Editing a minibinder against a pyrophosphokinase

The target was 2-amino-4-hydroxy-6-hydroxymethyldihydropteridine pyrophosphokinase.

Target sequence: MSPNRSWRHAILGLGGNLGDPRRSMAEALRALDARSDCRVVAVSRLYRTPPWGKTDQDWFFNACAEVETTLDPEALLAACLDIERAMKRVRMERWGPRTIDIDLLTFGDLNRASATLTLPHPRMTERGFVLKPLADFAADLAVEGRTVIEWLGRADVTGIEVADESVEWWRAEE

Starting binder sequence: PTKEQVIEFMRGLGNEAPYQKVETLEDALKALEEMLEEANVYYVKGYTKEELKEMIADVEELIAEQ

The predicted pose of the binder on its target:
């Protein structure tokens, strides 16, 4: 083990709508936590939002998590994309159901702008379904000149409700 | 893909614009085109630009068949 390895902090947004999103999101977090190069260090409560309009579509679920990692931001993003791919049943079905989305929201205080990675995530300050769970553990985090709680006060949070009051919803049962 | 599969897929991408109000193939196409433009700066919903172009082509073919 290299003695010069350093652990950095990143914040992830998780979401799902199809299948069993609570289970899929929990499995994704456990998969990250099981890696030798990642540890899950904080998880928000689980939130849900009804679909827009009068549709039979299922509710959306969202949570945020903080991870410690020795990966650089591009490698962490790749690990998250691999987890998403592993949870989609058939890679060849372009239009097949998607069970989980994982967004890299922040990586320390790093600013990054490339074709495949923008940090902080360019949409996080507009998304109530990101900001509301994020405020559970990172209300005072500054992003683009405002704290999470300040951004949350500006965002549309209509219909977002707590689906699980526990911050342990992602852990396996004994 | 079927029209119904496309619409359900697009609405499931997120409870936000442009996804949440997709009701027609034309709505889906407009949403995908917005995603493609945004894909210049990050992986939108985990898709590459090439994947988004393929999805756009699928929807355009379906529209032409209506």
């Amino acid at each position: 083990m290299s003695p010069n390895r350093s652990w950095r902090h990143a914040i992830l947004g998780l979401g799902g709508n199809l299948g069993d999103p609570r289970r899929s999101m929990a499995e994704a977090l456990r998969a990250l936590d099981a890696r030798s190069d990642c540890r899950v260090v904080a998880v928000s409560r689980l939130y849900r939002t009804p679909p827009w309009g009068k549709t039979d579509q299922d509710w959306f679920f969202n949570a945020c998590a903080e991870v410690e990692t020795t990966l650089d931001p591009e490698a962490l993003l790749a690990a998250c994309l691999d987890i998403e791919r592993a949870m989609k049943r058939v890679r060849m079905e372009r239009w097949g159901p998607r069970t989980i989305d994982i967004d890299l929201l922040t990586f320390g205080d790093l600013n990054r702008a490339s074709a495949t990675l923008t940090l902080p995530h360019p949409r996080m300050t507009e998304r109530g379904f990101v900001l509301k769970p994020l405020a559970d553990f990172a209300a005072d985090l500054a992003v683009e000149g405002r704290t999470v709680i300040e951004w949350l006060g500006r965002a549309d949070v209509t219909g977002i409700e707590v689906a699980d009051e526990s911050v342990e919803w992602w852990r396996a049962e004994e | 893909p079927t029209k119904e599969q496309v619409i359900e897929f697009m609405r499931g991408l997120g409870n936000e614009a442009p996804y949440q109000k997709v009701e027609t193939l034309e709505d889906a196409l407009k949403a995908l085109e917005e995603m493609l433009e945004e894909a210049n700066v990050y992986y939108v919903k985990g898709y590459t630009k090439e994947e988004l172009k393929e999805m756009i082509a699928d929807v355009e073919e379906l529209i032409a068949e209506q």

None of these binders was made or tested; their structures and binding effects were all predicted.

The first variant carried the binder edit K45Y, and the predicted verdict was weaker binding than the reference, meaning the best design so far. This loop position hydrogen-bonded to target R98 through its backbone, which tyrosine did just as lysine had. However, the binder shifted, losing hydrogen bonds to target W52, P50 and T118 while forming others to N62 and T118. A side chain can evidently matter even where the backbone makes the contact.

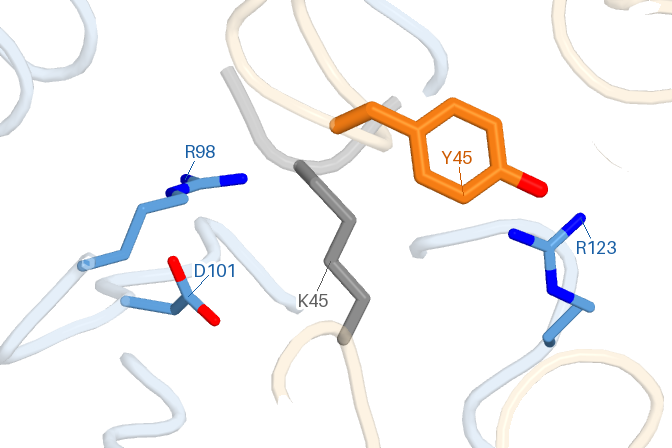
K45Y near target R98, D101 and R123, with the old side chain in gray, the new one in orange and target residues in blue. Each close-up shows one of several predicted models, with close polar atoms joined by dashes; the text follows the consensus of the predictions, so the two can differ.

When introduced together, G12F+D58Q greatly impaired predicted binding. In the reference, G12 in helix 1 lay lightly against target N17 and F60, while D58 in helix 4 formed a salt bridge with target R94 and both hydrogen-bonded to and packed against W95. The variant could not be placed reliably on the target. The bulky ring, the lost charge or both may have been responsible.

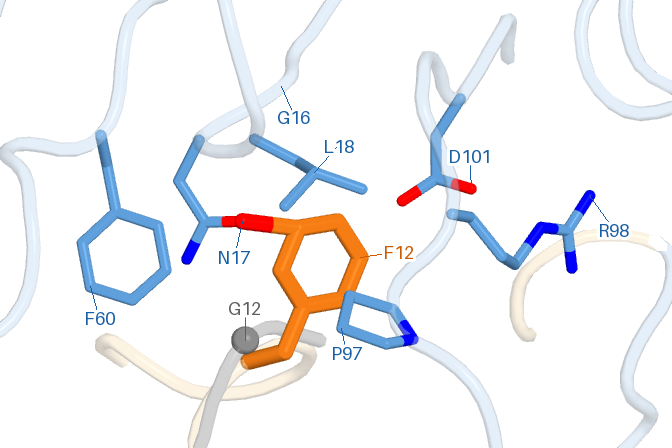
G12F among target N17, L18, F60 and R98.

Owing to E16Q, the modelled complex weakened. The binder's loop glutamate had rested on target F129 and formed a salt bridge with R127. Glutamine, similar in shape but uncharged, kept the packing and lost the bridge, which suggested that the negative charge was the useful feature.

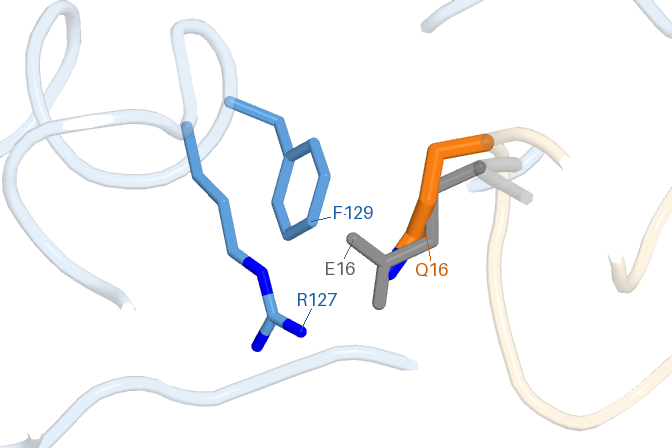
E16Q beside target R127 and F129.

For Y42D, the computed verdict was destabilizing. The loop tyrosine had packed against target H121 and P122. Aspartate gave this up for a salt bridge with target R123, and the neighboring binder residue V41 lost its backbone hydrogen bond to target T118. The new charge pair apparently did not make up for the broad surface of the ring.

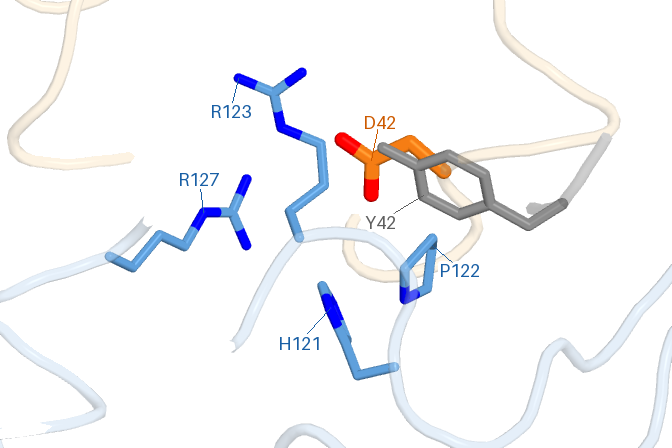
Y42D near target H121, P122 and R123, with the old binder laid onto the new pose.

Placed in this binder, R11A+L13V was expected to impair binding severely. Both edits shortened side chains in helix 1. R11 had hydrogen-bonded to target Q57 and the backbone of W52, whereas L13 had only grazed target R98 and D101. No dependable model of the complex emerged, so the loss could not be traced to either edit.

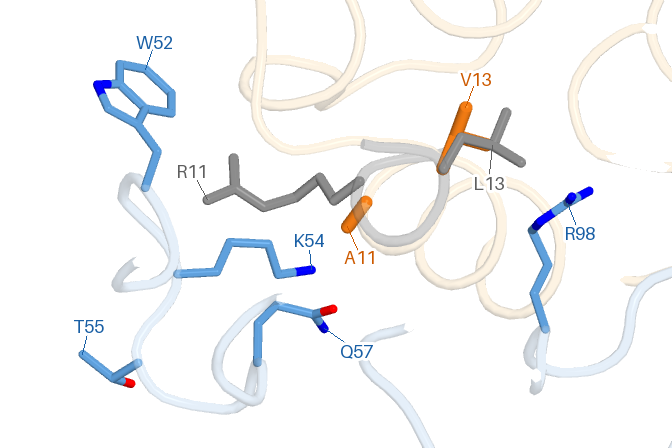
R11A and L13V with target W52, Q57 and R98.

With R11V+E23Y, the predicted complex grew weaker. Valine could not make the arginine's hydrogen bonds and only brushed target Q57 and F60. At binder loop position 23, tyrosine was as marginal a neighbor of target W52 as glutamate had been. Valine branches close to the backbone and suits helices poorly, which may have contributed, but neither edit was tried alone.

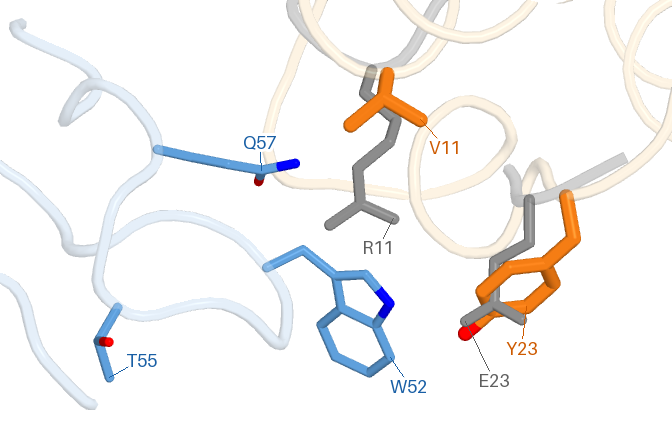
R11V and E23Y near target W52, T55 and Q57.

The E38D variant was predicted to destabilize binding. E38, in helix 3, had formed a salt bridge with target R123. Aspartate carried the same charge on a side chain one carbon shorter and scarcely reached that arginine. Nearby, binder V41 and Y42 lost contacts with target T118 and H121. Length seemed to matter here along with charge.

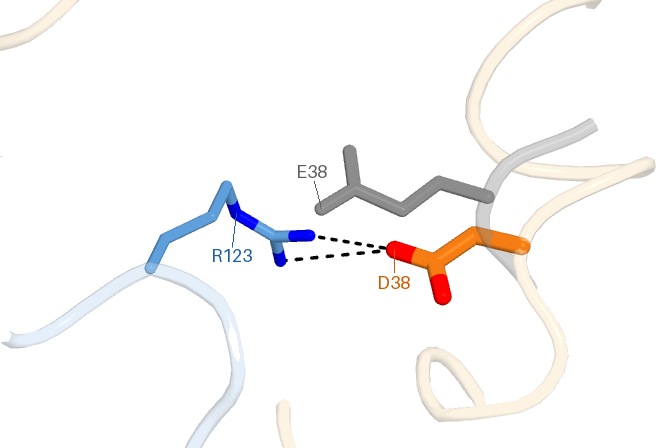
E38D beside target R123.

On its own, R11L had essentially no effect on predicted binding, and the reference was retained. Leucine lost the hydrogen bonds to target W52 and Q57 and made only faint contact with Q57. Those bonds therefore appeared dispensable, and their loss alone was unlikely to explain the earlier alanine and valine variants, each of which had carried a second edit.

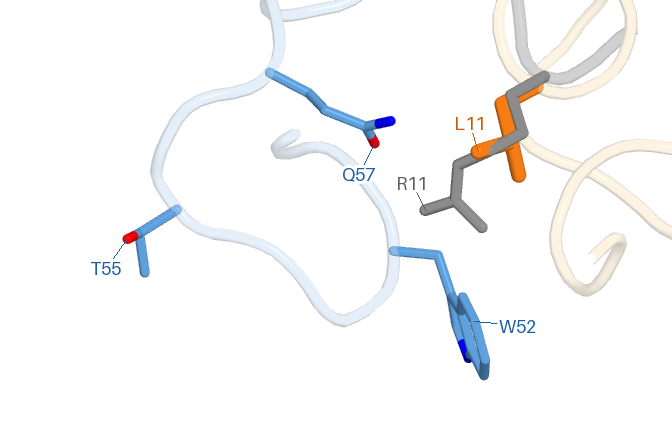
R11L near target W52, T55 and Q57.

As a result of G12A+K45A, the modelled complex weakened. A12 added a light touch on target L18 to those the glycine had made on N17 and F60, and A45 preserved the backbone hydrogen bond to target R98. The contacts did not explain the decline.

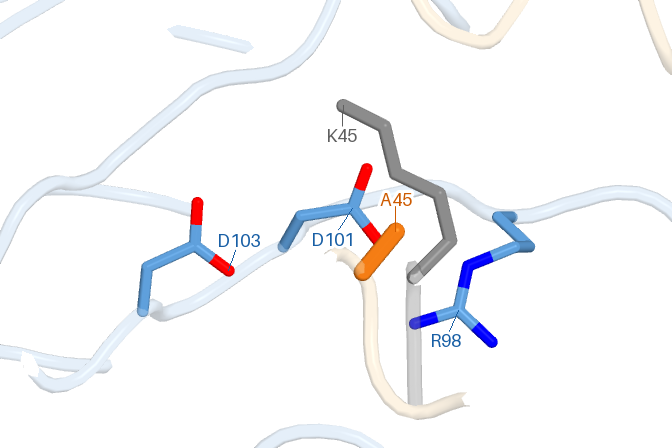
K45A near target R98, D101 and D103.

For F9H, the predicted verdict was stabilizing, and this variant became the reference. Phenylalanine in helix 1 had packed against target W95 and R98. Histidine kept that packing and added hydrogen bonds to the backbone of target W95 and G96. Binder M10, L13 and N15 also gained contacts, with target W95, R98 and T49 respectively. A flat ring containing nitrogen probably suited a loop that offered both an aromatic surface and accessible backbone groups.

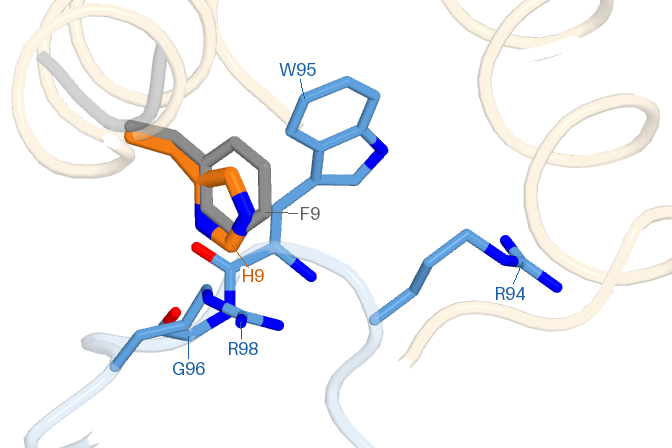
F9H against target R94, W95, G96 and R98.

When added to this new reference, G46Q sharply impaired computed binding. The loop glycine had made a backbone hydrogen bond to target R85. Glutamine instead packed on target L81 and hydrogen-bonded to E84, while binder E51 lost a salt bridge with R85 and V41 lost its packing on T118. Glycine permits backbone angles that strain other residues, so the loop may have needed it to hold its shape.

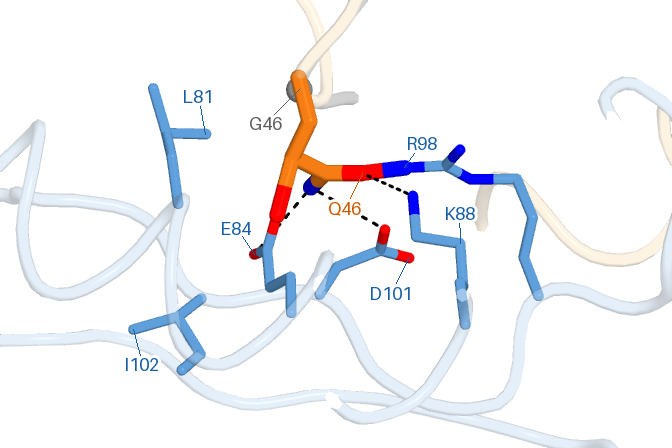
G46Q near target L81, E84, R98 and D101.

Owing to N15P+Y43V, the predicted complex strengthened, and both loop edits joined F9H in the reference. N15 had hydrogen-bonded to target T49 and the P50 backbone and packed on F60. Proline exchanged those bonds for wider packing across T49, F60 and F129, plausibly a good use of a rigid, nonpolar ring beside aromatic residues. Valine at binder position 43 kept the contact with target L81 but gave up the tyrosine's packing on L77 and T116, and binder Y42 gained packing on target R123. How much each edit contributed remained unknown.

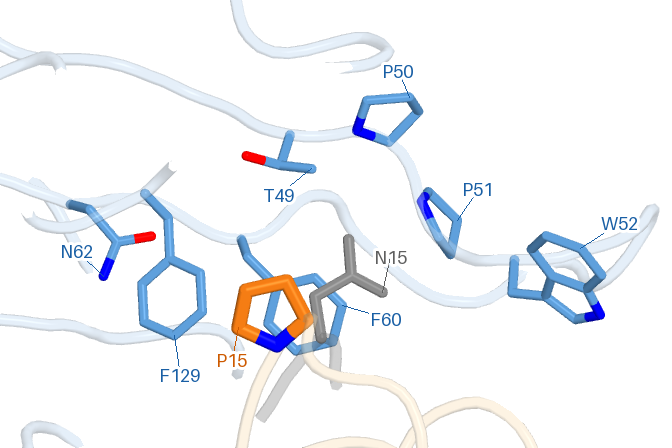
N15P among target T49, P50, F60 and F129.

The verdict on V6P+T48K was a large predicted loss of binding. V6 had packed against target W95 from helix 1, and the binder's loop residue T48 had sat at the edge of target R85. The variant's position on the target was too uncertain to read contacts from. Proline could have disrupted the helix, and lysine could have been repelled by the arginine.

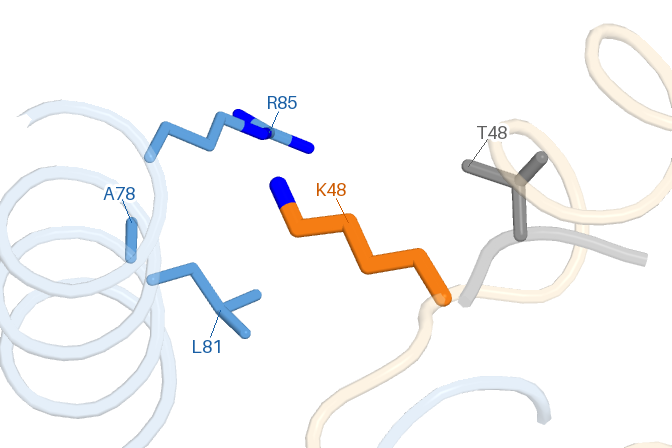
T48K near target A78, L81 and R85.

Once introduced, L13N+G14F greatly impaired modelled binding. Like the leucine before it, binder N13 only skimmed target R98 and D101, now brushing F60 as well. F14 made no more of target F60 than glycine had, and binder G46 lost its hydrogen bond to target R85. These small changes did not account for so large a drop, although replacing a glycine just past the end of helix 1 may have strained the turn.

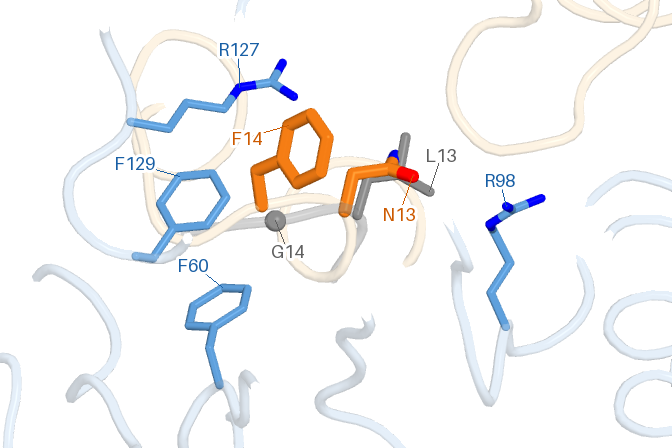
L13N and G14F near target F60, R98, R127 and F129.

With G46R+Y47A, the computed complex weakened greatly. Binder R46 formed a salt bridge with target D101 in place of the glycine's bond to R85, but it also came close to the like charge of target R127. A47 lost the tyrosine's packing on target R98. The binder shifted, and its H9, R11 and V41 lost hydrogen bonds to target W95, Q57 and T118. The result fitted a need for glycine at position 46, though the missing ring may have mattered too.

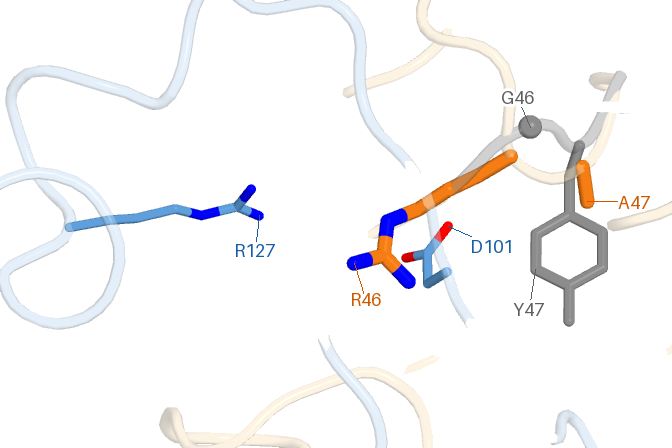
G46R and Y47A near target D101 and R127, with the old binder laid onto the new pose.

For L13V+E38Q, the prediction was destabilizing. Binder V13 packed more closely on target R98 than leucine had, but Q38 lost the salt bridge with target R123. Binder E16 picked up a bridge to that arginine, while R11 lost its hydrogen bonds to target W52 and Q57. The decline agreed with E38D in pointing to glutamate at position 38, although L13V could have shared the blame.

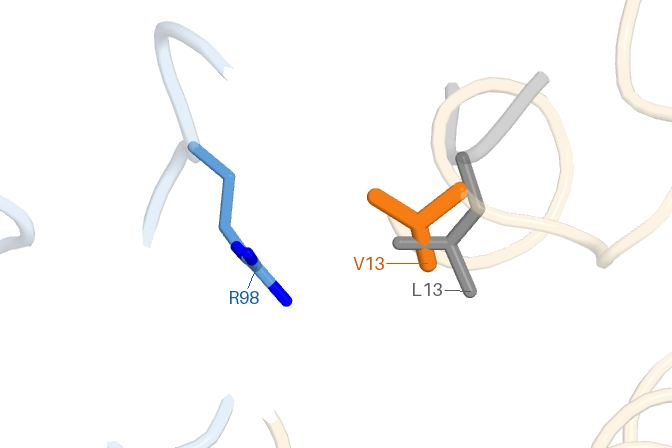
L13V beside target R98.

When introduced into the binder, G12N+P18R improved predicted binding, and both edits were carried forward. Where glycine had made only glancing contacts, N12 hydrogen-bonded to target N17 and Q57 and packed against N17 and L18. A compact amide plausibly suited these polar neighbors. In helix 2, P18 had no lasting contact with the target, and R18 brought a positive charge near target R123 and R127, normally a drawback. Still, the adjacent binder residues E16 and A17 gained packing on target R127 and W52. The contacts made N12 the likelier source of the gain, but the edits were not separated.

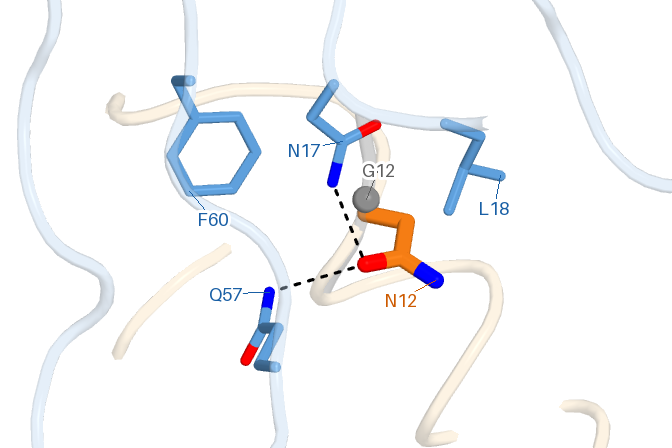
G12N among target N17, L18, Q57 and F60.

The best design overall carried F9H+G12N+N15P+P18R+Y43V. It was predicted to bind far better than the starting binder, with a confidently modelled interface.

Final binder sequence: PTKEQVIEHMRNLGPEARYQKVETLEDALKALEEMLEEANVYVVKGYTKEELKEMIADVEELIAEQ

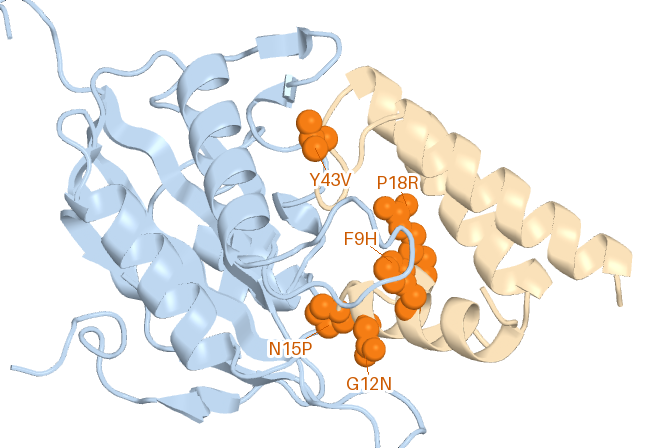
The whole final complex, with the target in pale blue, the binder in pale orange and the side chains that differ from the start as orange spheres.

Taken together, the predictions favored a binder that enclosed target W95 with P1, V6, H9, M55, D58 and V59, and covered target R98 with H9, L13 and Y47. The clearest gain came from a ring at position 9 that could both pack and hydrogen-bond to the target backbone. Paired edits also supported a compact polar residue at position 12, facing target N17 and Q57, and proline at position 15, against target F60 and F129.

The target's arginines were best met, in these models, by acids of sufficient reach: E16 for R127 and E38 for R123, with E54 and D58 also pairing with R94. In the binder's loop after helix 3, the predictions favored tyrosine at position 42 against target H121 and P122, lysine at 45 and glycine at 46, alongside backbone pairing of V41 and V43 with target T116 to T118. Position 11 tolerated leucine in place of arginine.

The predictions argued against neutralizing or shortening the bridging glutamates, trading the ring at position 42 for a charge, or replacing G46. Proline within helix 1 and bulky rings at positions 12 and 14 also looked risky, though each was seen only alongside another edit.